A methionine on a loop of the competence protein TfoX, from Alphaproteobacteria, is the landmark of this binding site: the starting nanobody meets it with CDR2, CDR3 and its framework.

The target, possibly a single domain of the protein: MSDIIAWIEEALAPVGAVTSRAMMGGRTVYCDGIVFAIVADDELWFKADATSDAIWDEAGCDRFTYQMGEKTGTMNYRRAPGDVHDDPDAMRHWAKIAIAAGARGQLKKAKRR

The starting nanobody: QVQLVESGGGLVQPGGSLRLSCVASGFTSSTYGYVASGWFRQAPGKEREGLSRISGDGSGSTSYSDSVKGRFTISRDNAKNTVYLQMNSLKPEDTAVYYCARSVFDVEDDIPKDYWGQGTQVTVSS

Predicted structure:
């Protein structure tokens, strides 16, 4: 878990300042204050949205699932392709897509005020 | 409104056992996704210490701090929206206020948020 944050920070150095915040289930990862990823149970999940869903679907990246009551739910996060863990170009490619989704989400939230 | 309520604390002798429960209410699937639940404790004059965590995903994976590993067991009953901490072989140094926490996603912005219970006192004393 801790090593993956250092790797993300290194790979995304040309993209922006990576920070993370501990949460009870893992870590939430930000780039220049924009949430774009979650690390939980040694898995990396990238933030998605309706605009980017087709890209993730074409790559075969399944959704984050969870169990609530007797129902299985999903959230707008996608399992990172495996090559991001040892290819910095792959990490930057997919992280940029996730950062864009995070930025769109911030913009939507700001406009509701 | 969302709420986490701990129960099962109290006074117990060293070597004894307690089972804490954490009932979650108001976390509707239309508003929240579920990342994980966990147990923490805070003794007077000390910082809050993480003890155990259980994933909200289909794996249900668990982890434990070294201070409680082998003595404490976290478990989850999804039908009751309840998380438990079984505490065995209790020691005086386990005396603390115990808190449960849940990490969720807010569906409006998909940003994880932690929610905390009010805490339950556990006192281990001869």
């Amino acid at each position: 878990m801790s090593d993956i944050i250092a790797w993300i920070e290194e790979a995304l150095a040309p993209v922006g300042a990576v920070t993370s915040r501990a949460m009870m289930g893992g870590r939430t990862v930000y780039c220049d204050g924009i949430v774009f990823a979650i690390v939980a149970d040694d898995e990396l999940w990238f933030k998605a949205d309706a605009t980017s869903d087709a890209i993730w679907d074409e790559a075969g990246c399944d959704r984050f699932t969870y169990q609530m009551g007797e129902k299985t739910g999903t959230m707008n996060y996608r399992r990172a392709p495996g090559d991001v863990h040892d290819d910095p170009d792959a990490m930057r490619h997919w992280a940029k897509i996730a950062i864009a989704a995070g930025a769109r989400g911030q913009l939507k939230k700001a406009k509701r005020r | 409104q969302v709420q986490l309520v701990e129960s099962g604390g109290g006074l117990v002798q060293p070597g004894g056992s307690l089972r804490l429960s954490c009932v979650a209410s108001g976390f509707t699937s239309s508003t929240y996704g579920y990342v994980a639940s966990g147990w923490f404790r805070q003794a007077p004059g000390k910082e809050r210490e993480g003890l155990s965590r259980i994933s909200g995903d289909g794996s249900g994976s668990t982890s434990y701090s070294d201070s409680v590993k082998g003595r404490f067991t976290i478990s989850r009953d999804n039908a009751k929206n309840t998380v438990y901490l079984q505490m065995n072989s209790l020691k005086p140094e386990d005396t603390a206020v115990y808190y449960c926490a849940r990490s969720v996603f807010d569906v409006e912005d998909d940003i994880p948020k932690d929610y905390w219970g009010q805490g339950t006192q556990v006192t281990v004393s001869s």

In this ranked series of variants, each round makes one binder mutation in the incumbent, the best design so far. All structures and binding effects are computed, with nothing measured in a lab. Numbering runs sequentially along each chain, without an antibody scheme, which makes that target methionine M24.

Q: What does D to Y at position 114, in CDR3, do?

A: The design ranks far worse. Binder D114 rests against target M23 and M24 and hydrogen-bonds to the M24 backbone. Tyrosine yields no reliable model of the complex, so its contacts cannot be read.

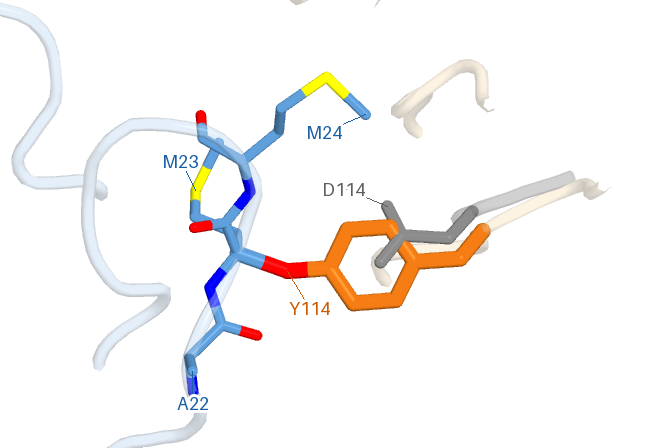
D to Y at position 114 near target M23 and M24, with the old side chain gray, the new one orange and target residues blue. Each close-up shows one of several predicted models, with close polar atoms joined by dashes; the discussion ignores those that don't recur across predictions.

Q: What about D to L at position 114?

A: Predicted affinity falls. Leucine still touches target M24 but loses the hydrogen bond and the M23 contact. The nanobody also shifts, breaking the backbone bond between binder G56 and target Q67. Aspartate may help hold the pose.

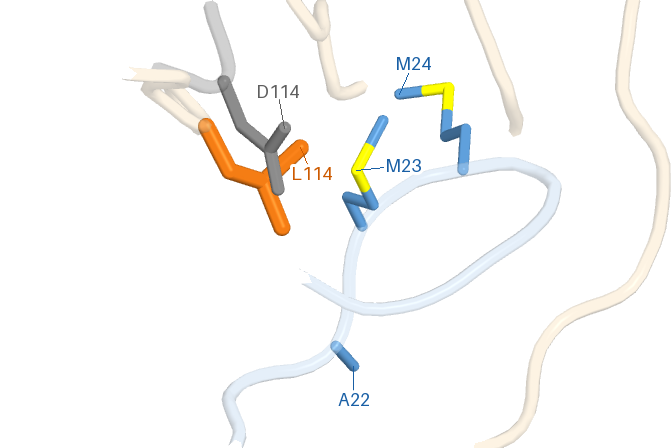
D to L at position 114, beside target A22, M23 and M24.

Q: How does P to I at position 112, also in CDR3, fare?

A: The modelled interface deteriorates. Proline lies against target M23, T28 and I38, with a backbone hydrogen bond to R21. Isoleucine keeps M23 and I38, trades T28 for M75 and loses the bond.

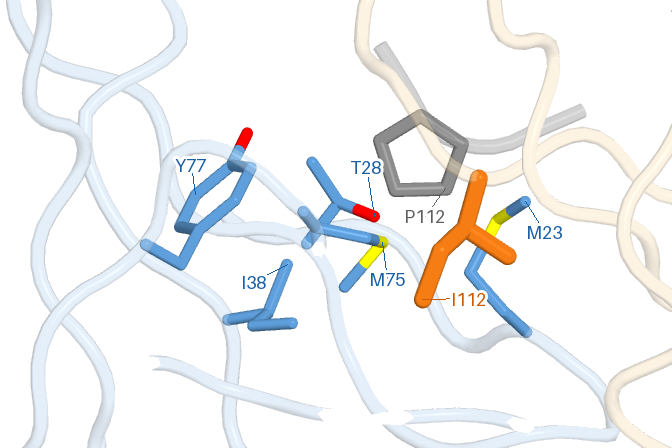
P to I at position 112, among target M23, T28, I38 and M75.

Q: And next door, I to W at position 111?

A: By the model, binding is far less likely. Isoleucine contacts target V35, while the tryptophan variant cannot be placed with confidence. The large ring may be hard to accommodate.

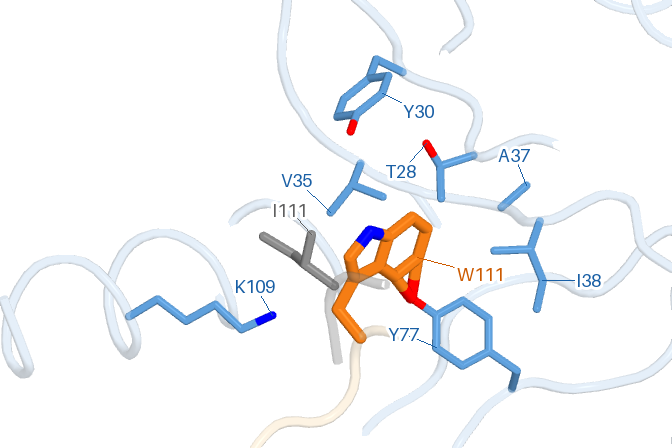
I to W at position 111, near target T28, Y30 and V35.

Q: What comes of F to I at position 105, in CDR3?

A: Predicted affinity rises, and this variant becomes the incumbent. Phenylalanine sits on a hydrophobic patch of target I38, M75 and Y77, and isoleucine keeps M75 and Y77. The contacts do not explain the gain, though a compact, branched side chain may fit more comfortably.

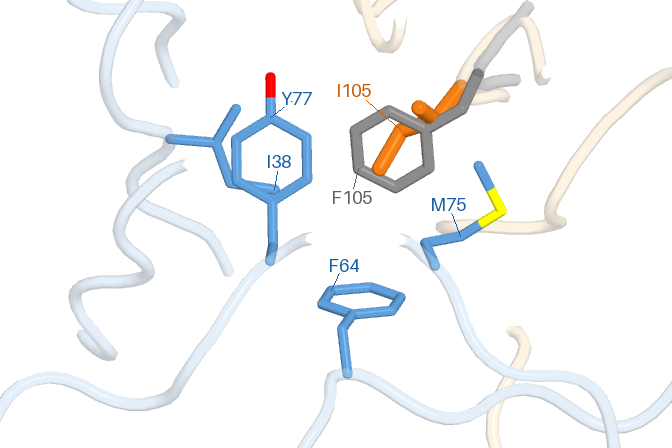
F to I at position 105, facing target I38, F64, M75 and Y77.

Q: With I105 in place, what does V to R at position 107 do?

A: The modelled interface improves, and R107 is carried forward. Valine at this CDR3 position only grazes target M75. Arginine lies against it and hydrogen-bonds to target Y66 and the T74 backbone, while binder S29 also gains a bond to Y66. A long nonpolar stem with a polar tip seems to suit this mixed surface.

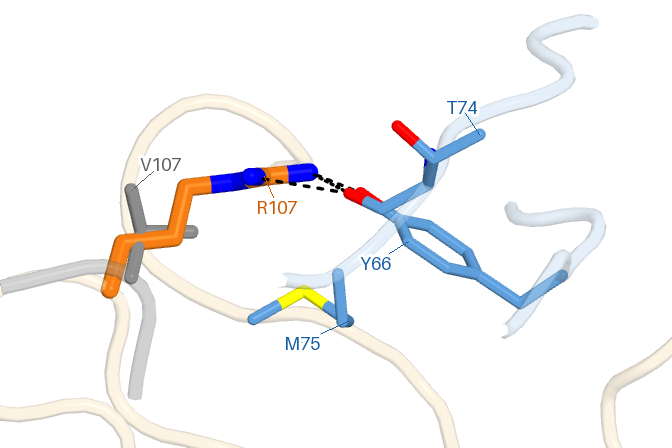
V to R at position 107, with target Y66, T74 and M75.

Q: Over in CDR2, what about D to G at position 57?

A: The ranking is about level, so the incumbent stays. Either residue merely brushes target T65, Y66 and Q67. Binder R53 loses its salt bridge to target D41, perhaps offset by gains such as a bond from the binder Y32 backbone to target Y66.

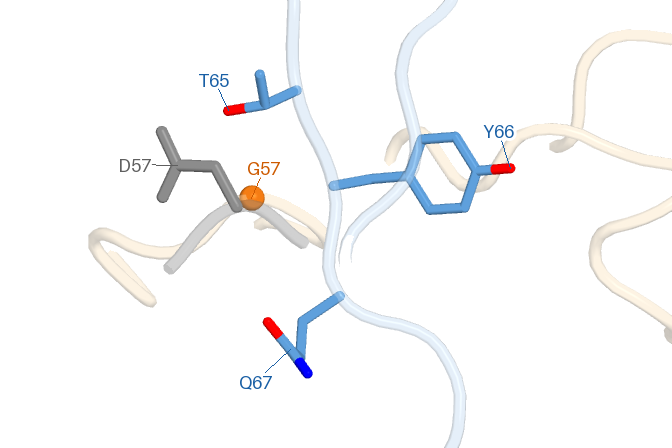
D to G at position 57, alongside target T65, Y66 and Q67.

Q: How does S to Q at position 103, in CDR3, compare?

A: It ranks worse. Both side chains touch target M24, and the binder even adds contacts elsewhere, so the cause is unclear.

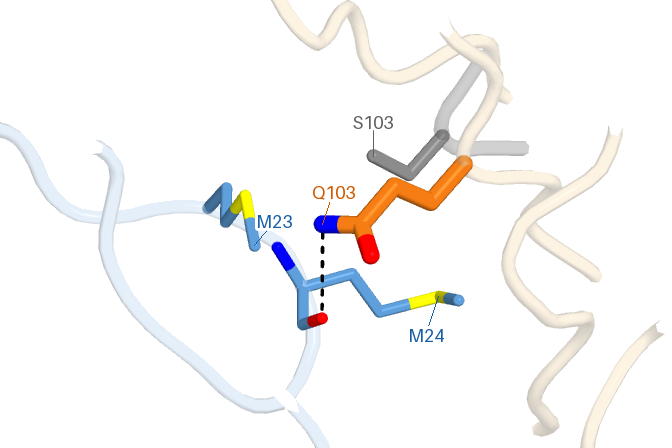
S to Q at position 103, next to target M23 and M24.

Q: What happens with P to T at position 112?

A: Predicted affinity holds roughly steady, and proline stays. Threonine keeps the backbone bond to target R21 and the M23 contact, and it hydrogen-bonds to T28 but leaves I38. The salt bridge from binder D109 to target K109 also goes. Gains and losses appear to cancel.

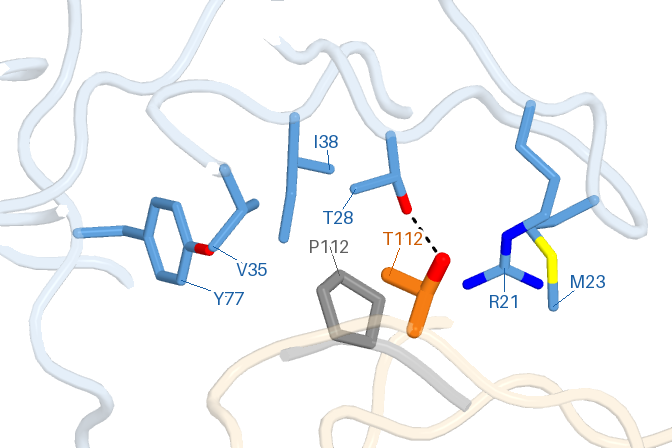
P to T at position 112, with target R21, M23, T28 and I38.

Q: And G to S at position 38, in CDR1?

A: This variant is less likely to bind, by the model. Glycine hardly reaches target M24, whereas serine presses against it. The added contact does not explain the decline, though space here may be tight.

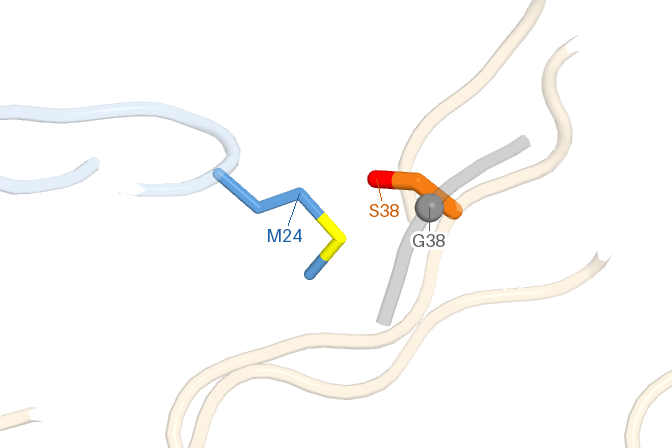
G to S at position 38, beside target M24.

Q: What does R to Q at position 107 change?

A: Predicted affinity falls. Glutamine preserves the hydrogen bond to target Y66 but gives up the T74 backbone and M75. Arginine's longer reach probably matters.

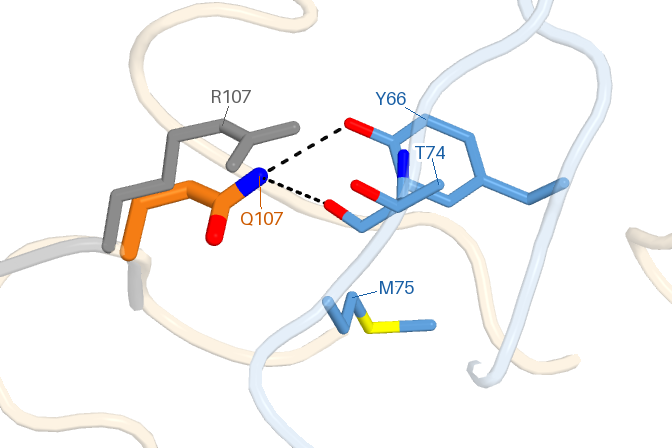
R to Q at position 107, near target Y66, T74 and M75.

Q: How does I to W at position 111 fare on the current incumbent?

A: It ranks worse. This time there is a pose to inspect: tryptophan leaves target V35 for R21 and Y30, and binder D109 loses its salt bridge to target K109. The ring plausibly does not fit where isoleucine sits.

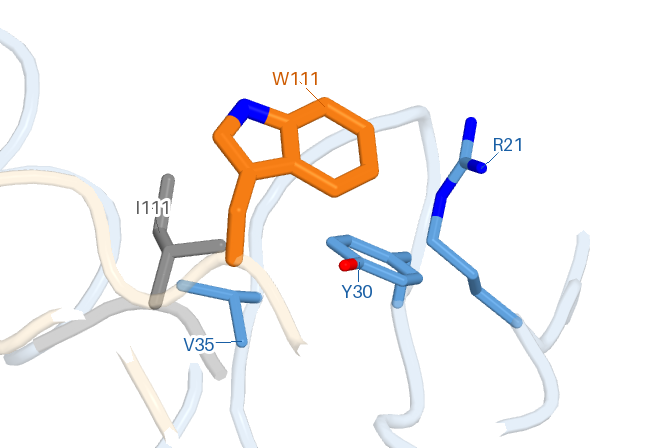
I to W at position 111, with target R21, Y30 and V35.

Q: What about P to L at position 112?

A: The modelled interface improves, and L112 joins the incumbent. Leucine retains target M23 and I38 and adds G26 and R27, while its backbone bonds to T28 instead of R21. Binder V35 and S103 gain contacts with target G25, although the salt bridge to target K109 is among the losses. Since its isomer isoleucine ranks below proline, shape seems to count as well as hydrophobicity: leucine branches farther from the backbone.

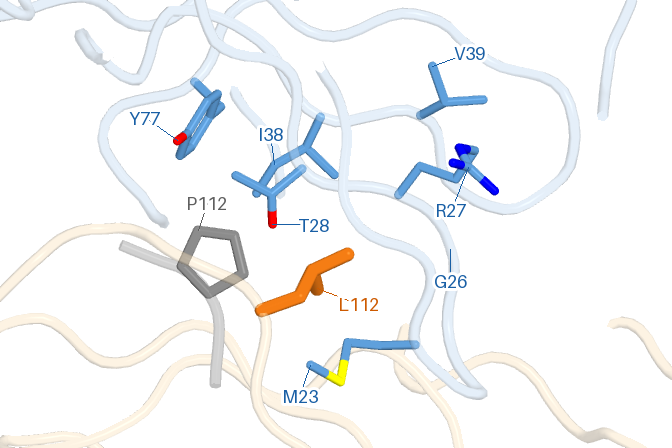
P to L at position 112, among target M23, G26, R27, T28 and I38.

Q: What follows from D to W at position 114?

A: Predicted affinity falls sharply. Tryptophan touches target M23 and M24 as aspartate does, but lacks the hydrogen bond to the M24 backbone. Together with the earlier rounds here, this suggests that nonpolar bulk cannot replace a small, well-placed acceptor.

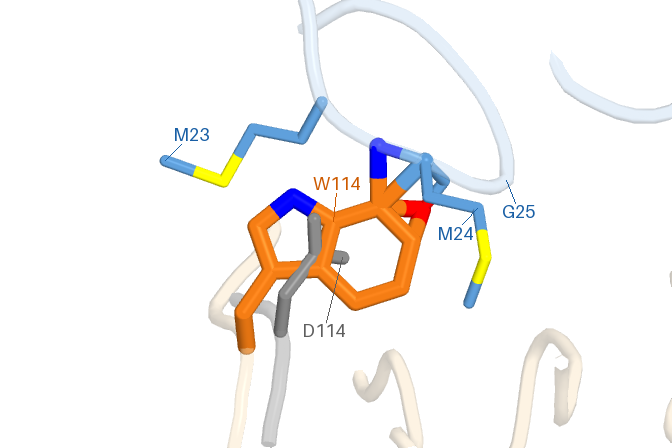
D to W at position 114, beside target M23, M24 and G25.

Q: How does L to E at position 112 turn out?

A: The design ranks far worse. Of leucine's target partners, glutamate keeps only M23. Polar but neutral threonine is tolerated here, so the likely problem is a charge against a largely nonpolar surface.

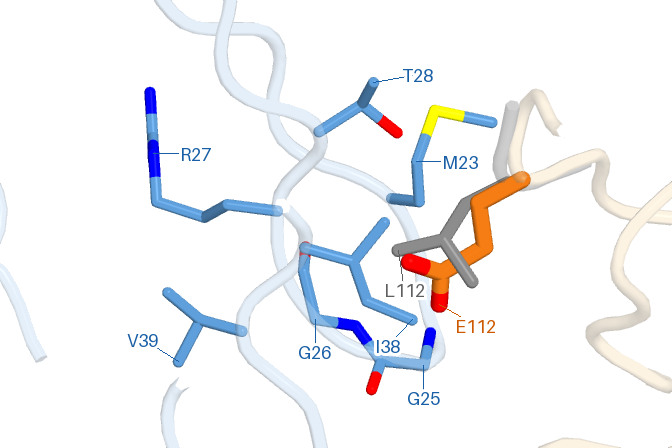
L to E at position 112, near target M23, T28 and I38.

Q: What does I to P at position 105 do?

A: The modelled interface deteriorates badly. In this incumbent, isoleucine spans target I38, F64, M75 and Y77, whereas proline meets only Y66 and M75. Binder S29, Y32 and Y34 all lose hold of target Y66. Proline may both underfill the patch and distort the loop.

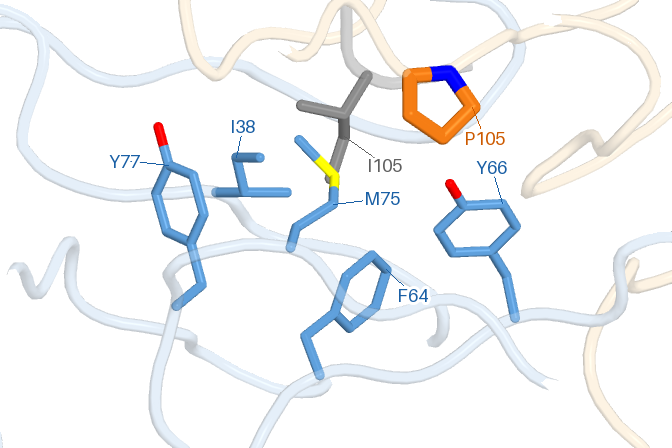
I to P at position 105, with target I38, F64, Y66, M75 and Y77.

Q: And I to Y at position 105?

A: Binding becomes much less likely, by the model. Tyrosine keeps target M75 and Y77 but loses I38 and F64, and the same CDR1 contacts with Y66 disappear. Phenylalanine also trails isoleucine, so aromatic rings seem a poorer match for this patch.

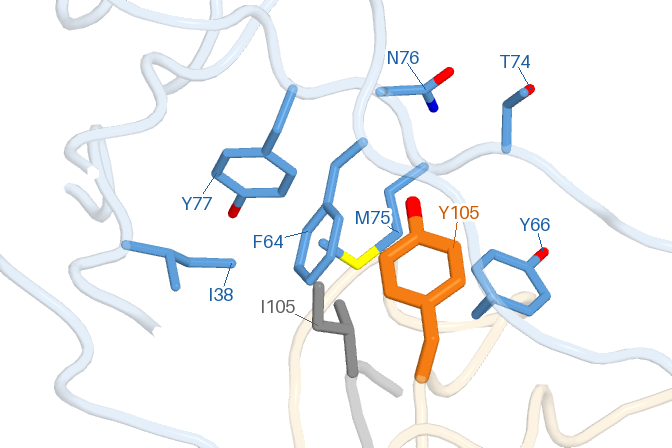
I to Y at position 105, facing target I38, F64, M75 and Y77.

The best design overall combines F to I at position 105, V to R at position 107 and P to L at position 112. It ranks far better than the start, and its interface is predicted with confidence.

Its sequence: QVQLVESGGGLVQPGGSLRLSCVASGFTSSTYGYVASGWFRQAPGKEREGLSRISGDGSGSTSYSDSVKGRFTISRDNAKNTVYLQMNSLKPEDTAVYYCARSVIDREDDILKDYWGQGTQVTVSS

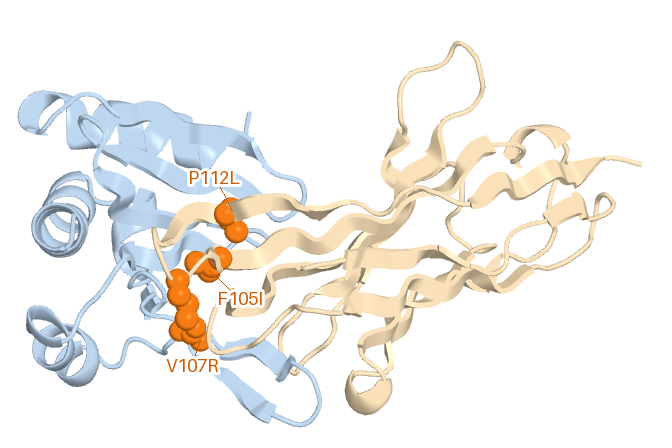
The final complex, with the target pale blue, the binder pale orange and the side chains that differ from the start as orange spheres.

The predictions favor a binder whose CDR3 fits TfoX with branched aliphatic side chains: I105 on target I38, F64, M75 and Y77, I111 on target T28 and V35, and L112 against target M23 and I38. They also favor polar groups that reach the target's backbone, with the long R107 bonding to target T74 and the short D114 to target M24. Around these, CDR1 holds target Y66, binder R53 and S55 engage target D41, and binder E108 and D110 pair with target R112 and K47, though no round tests those contacts directly.

The models argue against aromatic rings or proline at binder position 105, tryptophan at 111, isoleucine or glutamate at 112, shorter side chains at 107 and hydrophobic replacements at 114. Positions 38 and 103, close to target M24, are predicted to do best left small.